Substitutions in a minibinder against a DUF2622 domain protein

The target is a DUF2622 domain-containing protein from Morganellaceae.

Target sequence: MANYLVRVEIYDASYKEYDELHERMLRLGFYRRITSSDGKNHNLPDGTYFGTSDWEKTTILSRVMNASKPLSKREPAVFVGVLADWAASLYQSN

Starting binder: SELGWIKALVAALTAPDKKEAEAAFAEFEELYRKYIGPKLIAQGKMTPEEFEEKMRSDREDFERFAAERFRGQ

This is the structural model for those sequences.
């Protein structure tokens, strides 16, 4: 179980494809907001997602690429980064 | 602040060009090494070797992401 930050860039897409992207990301367990240890929510920039998952980084990358590729006119750009001990870091900064 | 590294990482991932993306990612690396790495190691959550591998892996993934995003540069 690890915390992940995921960035997805899709290309030549309308608002419809962006809405569908958000839905697909949510089904994969990735939300457009991040929750700090005090329970407050913080919105992430468009195309940026946060989630907790038992999947390995490479699996998340593959799943996100598969979800985003049909919504983009060229190969999506995807970044997946592990946020080691995210809750503890946020807790200390508050 | 400890949240500065998240902002730097997001800036790198949303930057308008390769130069700005690299500068922001380097800032993320600096802040993470300064504020997060020592804490994780001191808490026994990561060895120094595991931390360096995490940083290397993030750099590799960023370079792949940037290469795709700025294709044709």

Every structure and binding outcome here is a computational prediction, not a measurement.

1. If Leu3Tyr is tested, it should come out behind the starting design. Both side chains rest against target Leu90 from helix 1, so the larger ring finds no new partner, while binder Glu68 loses contact with target Glu75. The local contacts don't explain the drop.

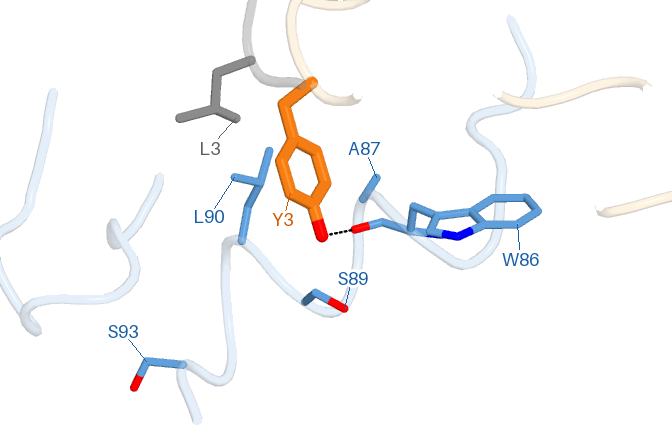
Leu3Tyr near target Trp86 and Leu90, with the old side chain gray, the new one orange and target residues blue. Each close-up shows one of several predicted models, with close polar atoms joined by dashes; the text goes by what most predictions agree on, which may be fewer bonds.

2. Grafting Ile36Ser onto the starting design is predicted to loosen its grip greatly. Binder Ile36, in helix 2, has no consistent target contact, yet the variant cannot be placed reliably. A small polar residue here may undermine the binder's own packing.

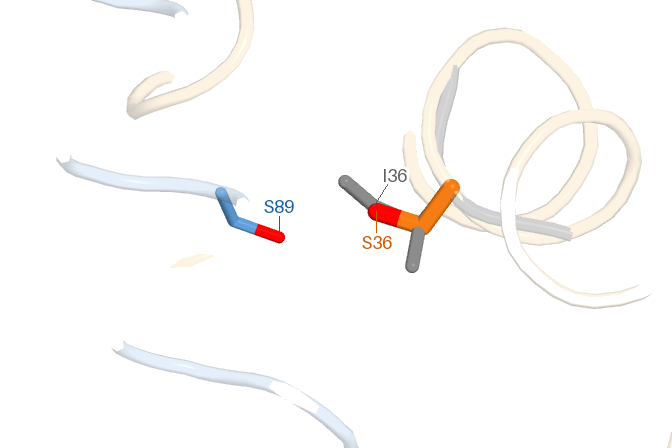
Ile36Ser laid onto the earlier pose, with target Ser89.

3. With Arg69His on the binder, predicted affinity decreases relative to the start. This helix 3 position trades a salt bridge with target Glu9 for a hydrogen bond to target Tyr11, and binder Lys45 loses its bridge to target Asp85. Histidine, being mostly neutral, is probably a poorer partner for the glutamate.

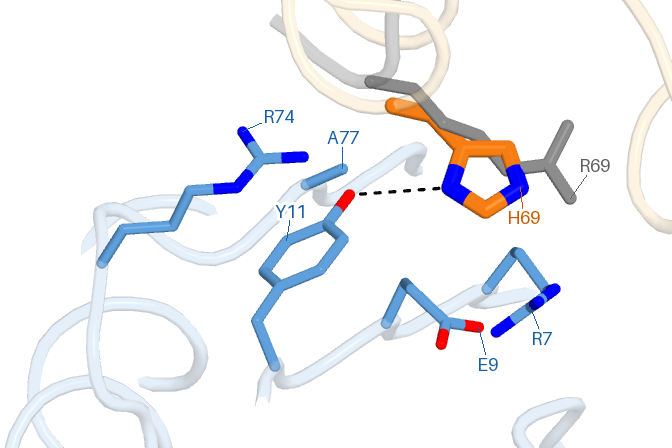
Arg69His with target Arg7, Glu9 and Tyr11.

4. All told, the Lys45His variant is expected to bind far more weakly than the start. The loop lysine lies against target Asp85 and pairs with its charge, while histidine yields no dependable complex. Lysine's reach and charge may both matter.

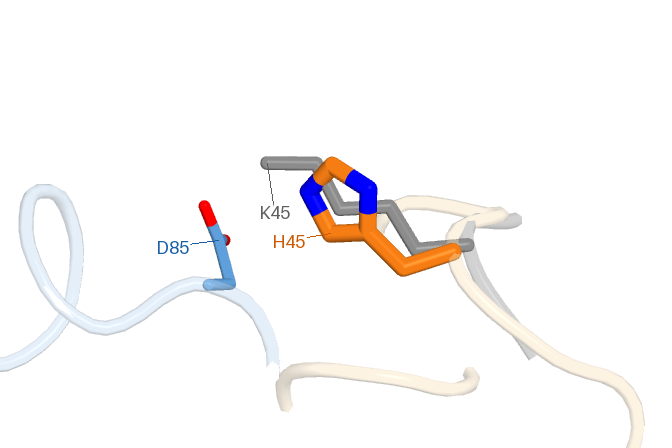
Lys45His superimposed on the earlier pose, beside target Asp85.

5. Leu3Asp with Asp61Val seems to enhance predicted affinity over the start. Binder Asp3 only grazes target Leu90, which binder Ile6 now contacts. In helix 3, position 61 gives up a salt bridge to target Lys57, keeps target Phe79 and adds target Leu61. That nonpolar packing plausibly helps, even with binder Lys45's salt bridge gone, though this design cannot separate the two substitutions. Both are carried forward.

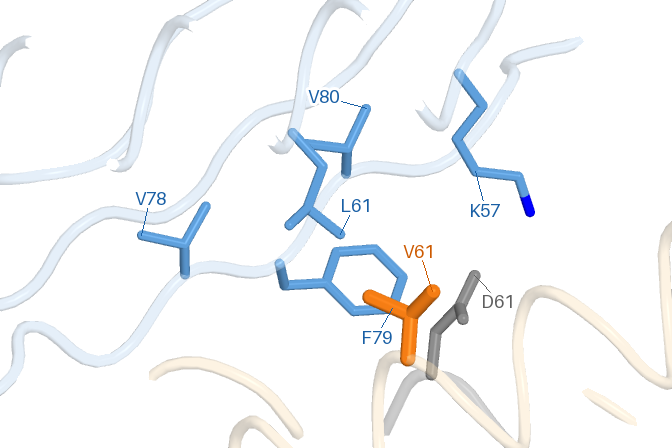
Asp61Val among target Lys57, Leu61 and Phe79.

6. If Phe62Leu is tested, it should fall far behind the best design so far. Binder Phe62, in helix 3, leans on target Phe79, and with leucine the binding mode becomes uncertain. A smaller aliphatic group apparently cannot replace the contact between rings.

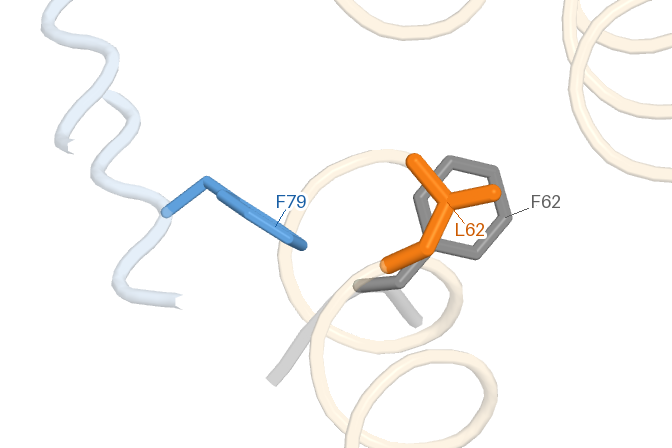
Phe62Leu beside target Phe79.

7. Adding Leu13Met and Glu68Ala to the best design so far sharply loosens its modelled grip. In helix 1, Met13 keeps target Arg7 and Phe79 and adds Leu5. In helix 3, Ala68 retains a backbone hydrogen bond to target Arg74 but loses the salt bridge to it and the contact with target Glu75. Binder Lys54 also drops its hydrogen bond to target Val82. The missing charge is a reasonable suspect, but either substitution could be responsible.

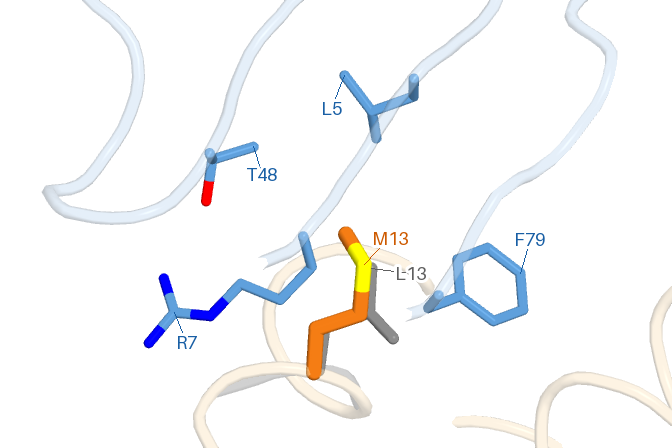
Leu13Met with target Leu5, Arg7 and Phe79.

8. With Tyr32Arg on the binder, computed affinity falls below the best design so far. The helix 2 tyrosine only brushes target Val82, Leu83 and Ala84. Arginine forms a salt bridge with target Asp85 and a hydrogen bond to the target's Val82 backbone, but binder Lys54 loses its own bond to that backbone. The arginine may simply be displacing a useful interaction.

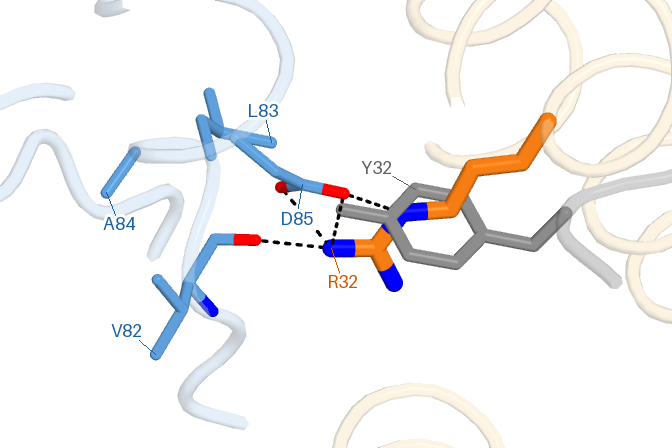
Tyr32Arg alongside target Val82 through Asp85.

9. Overall, the Val10Ile variant is predicted to bind more strongly than the best design so far. This helix 1 position touches target Pro45 before and after, so the extra carbon probably fills out an existing hydrophobic contact. Ile10 is kept.

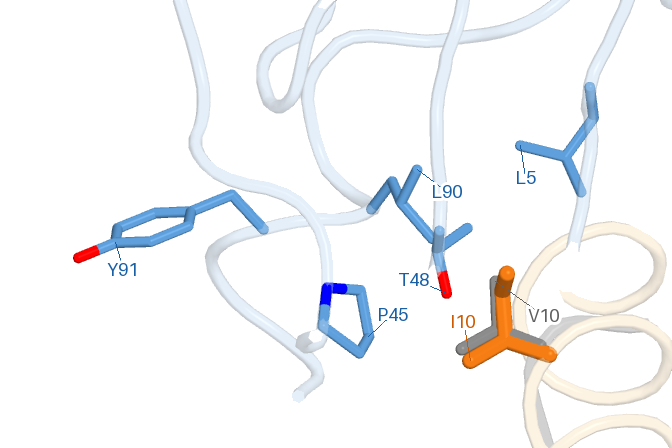
Val10Ile near target Leu5, Pro45 and Tyr91.

10. Leu13Tyr seems to diminish predicted affinity severely against the best design so far. Leucine sits against target Arg7 and Phe79, whereas tyrosine leaves no convincing bound arrangement. Its rigid ring may be too large for the space.

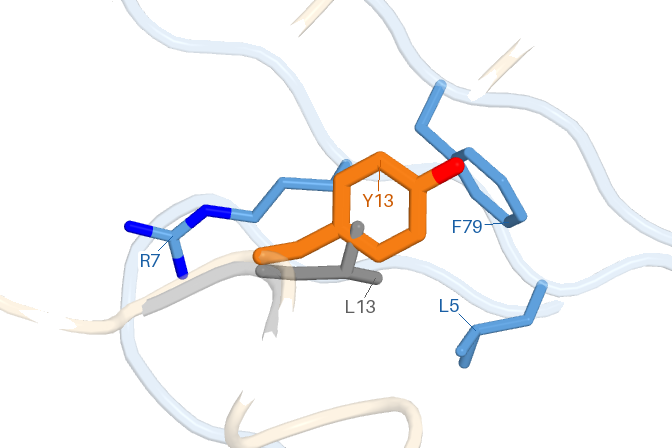
Leu13Tyr laid onto the earlier pose, with target Leu5, Arg7 and Phe79.

11. If Arg69Lys is tested, it should come out ahead of the best design so far. Unlike histidine, lysine preserves the salt bridge with target Glu9, although it sits near the like charge of target Arg7. Binder Phe65 now reaches that glutamate too, perhaps because the slimmer cation leaves it room. Lys69 is carried forward.

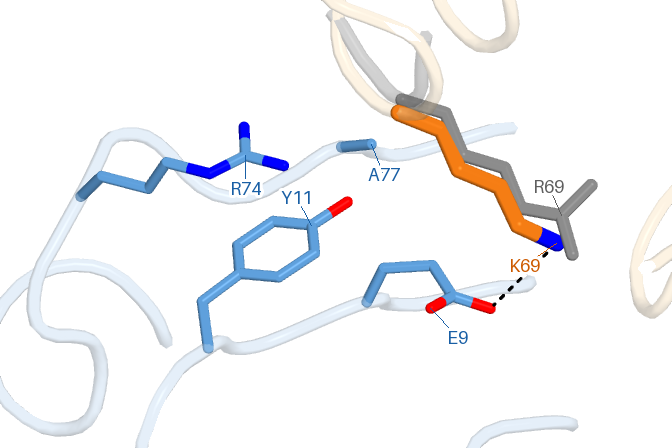
Arg69Lys with target Glu9, Tyr11 and Arg74.

12. Grafting Ser57Thr and Phe62Lys onto the best design so far is expected to weaken its hold drastically. In helix 3, binder Ser57 hydrogen-bonds to target Lys57 and binder Phe62 meets target Phe79, but the variant has no trustworthy placement. Losing the ring would fit design 6, though threonine's share is unknown.

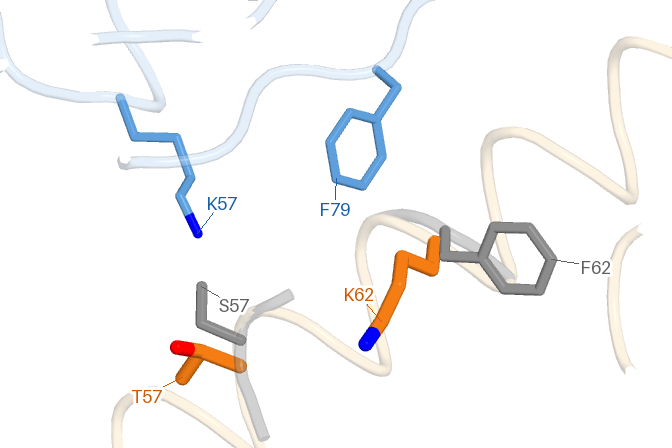
Ser57Thr and Phe62Lys overlaid on the earlier pose, with target Lys57 and Phe79.

13. With Leu9Phe and Lys69Arg on the binder, predicted affinity drops far below the best design so far. Phe9, in helix 1, touches target Leu5 and Phe79 just as leucine does, and Arg69 keeps the bridge to target Glu9. New contacts appear with target Asp85 and Tyr91, but binder Tyr32 loses a hydrogen bond to target Ala84, and binder Phe65 leaves target Glu9. Undoing design 11 probably costs something, and the bulkier Phe9 may add to it.

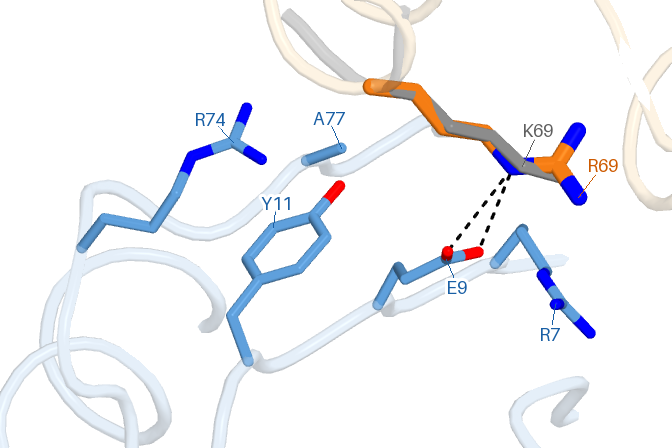
Lys69Arg with target Arg7, Glu9 and Tyr11.

14. All told, the Val61Asp variant is modelled to bind much more weakly than the best design so far. Aspartate recovers the salt bridge with target Lys57 but loses target Leu61. The binder shifts, parting its Phe25 from target Phe79 and breaking its Tyr32 bond to target Ala84. This reversal isolates one substitution from design 5 and suggests that nonpolar packing outweighs a charge pair here.

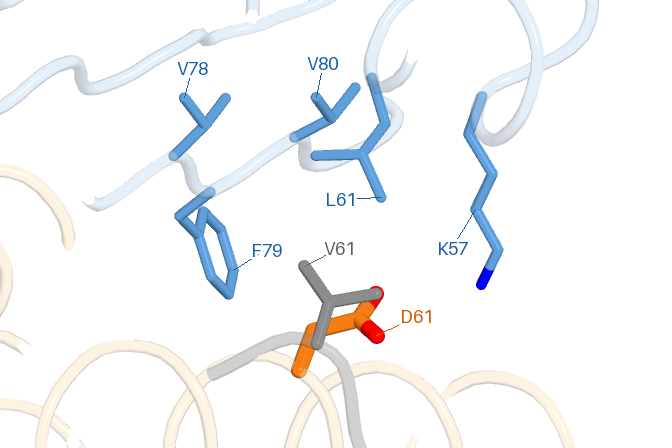
Val61Asp among target Lys57, Leu61 and Phe79.

15. Leu13Val with Asp58Gln seems to leave predicted affinity about level with the best design so far. Binder Val13 still touches target Arg7 and Phe79. In helix 3, Gln58 exchanges a salt bridge to target Lys57 for contact with target Phe79 and hydrogen bonds to the target backbone at Val80 and Val82. Binder Val61 picks up target Lys57, while binder Lys54 lets go of target Val82. Gains and losses may cancel, and neither substitution is kept.

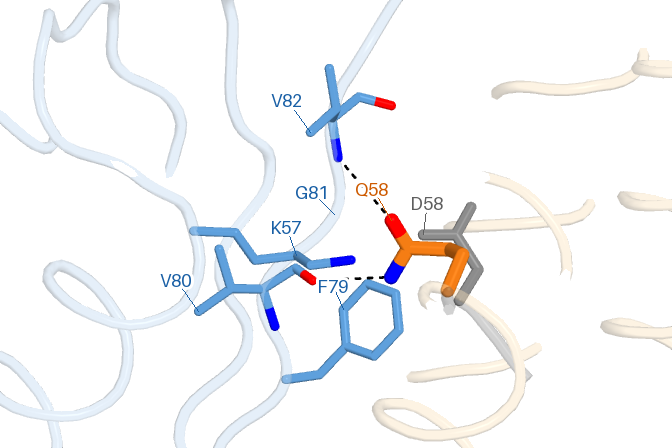
Asp58Gln with target Lys57, Phe79, Val80 and Val82.

16. If Phe65Trp and Glu68Arg are tested together, they should finish far behind the best design so far. Binder Phe65, in helix 3, nestles among target Arg7, Glu9, Ala77, Val78 and Phe79, while binder Glu68 pairs with target Arg74. No reliable complex emerges for the variant. Crowding by tryptophan, repulsion between arginines or both could be the cause.

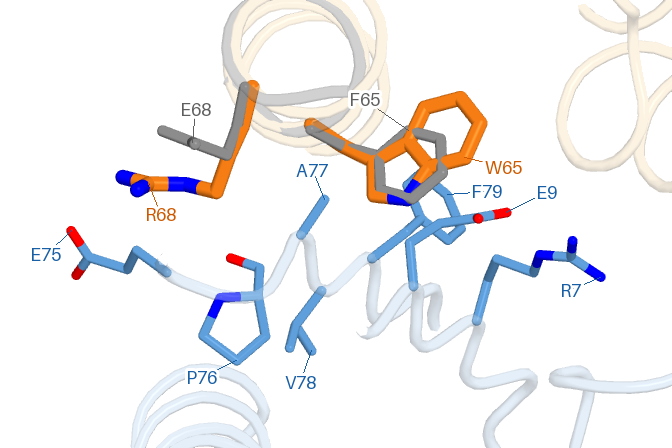
Phe65Trp and Glu68Arg with target Arg7, Glu9 and Glu75 through Phe79.

17. Putting Leu13Lys and Glu68Gln into the best design so far is predicted to loosen its grip greatly. The variant's position on the target is unresolved. Judging from the old contacts, lysine would bring positive charge beside target Arg7, and glutamine would forfeit the salt bridge to target Arg74. Their effects cannot be separated.

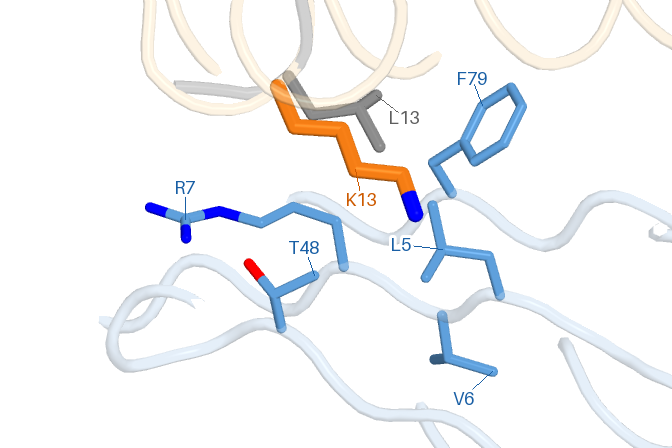
Leu13Lys laid onto the earlier pose, with target Leu5, Arg7 and Phe79.

The best design overall carries Leu3Asp, Val10Ile, Asp61Val and Arg69Lys. It is predicted to bind far better than the start, with a confidently modelled interface.

Final binder: SEDGWIKALIAALTAPDKKEAEAAFAEFEELYRKYIGPKLIAQGKMTPEEFEEKMRSDREVFERFAAEKFRGQ

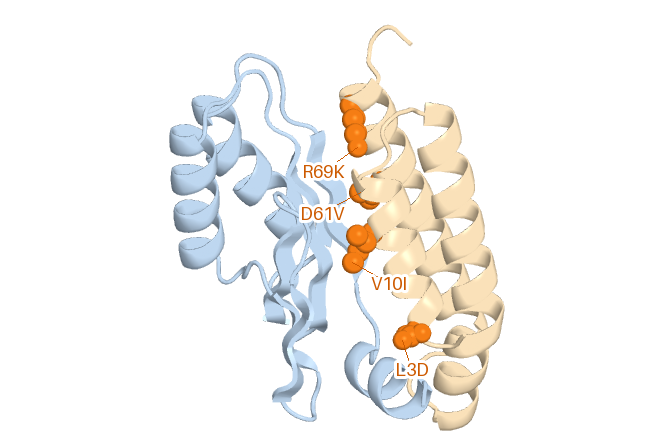
The final complex, with the target pale blue, the binder pale orange and side chains that differ from the start as orange spheres.

The predictions favor a close hydrophobic fit around target Phe79, supplied by binder Leu9, Leu13, Phe25, Val61, Phe62 and Phe65. Single substitutions support valine over aspartate at binder position 61, phenylalanine over leucine at 62, and isoleucine over valine at 10, against target Pro45. Binder position 13 appears to suit a modest aliphatic side chain.

Around that patch, they favor matched charges: binder Lys45 with target Asp85, binder Glu68 with target Arg74, and binder Lys69 with target Glu9. Binder Ile36 is worth keeping despite its lack of steady target contact.

On the binder, they argue against tyrosine at 3 or 13, histidine at 45 or 69, and arginine at 32. Larger rings at 9 or 65 and loss of the acid at 68 also look risky, although that evidence comes only from paired substitutions.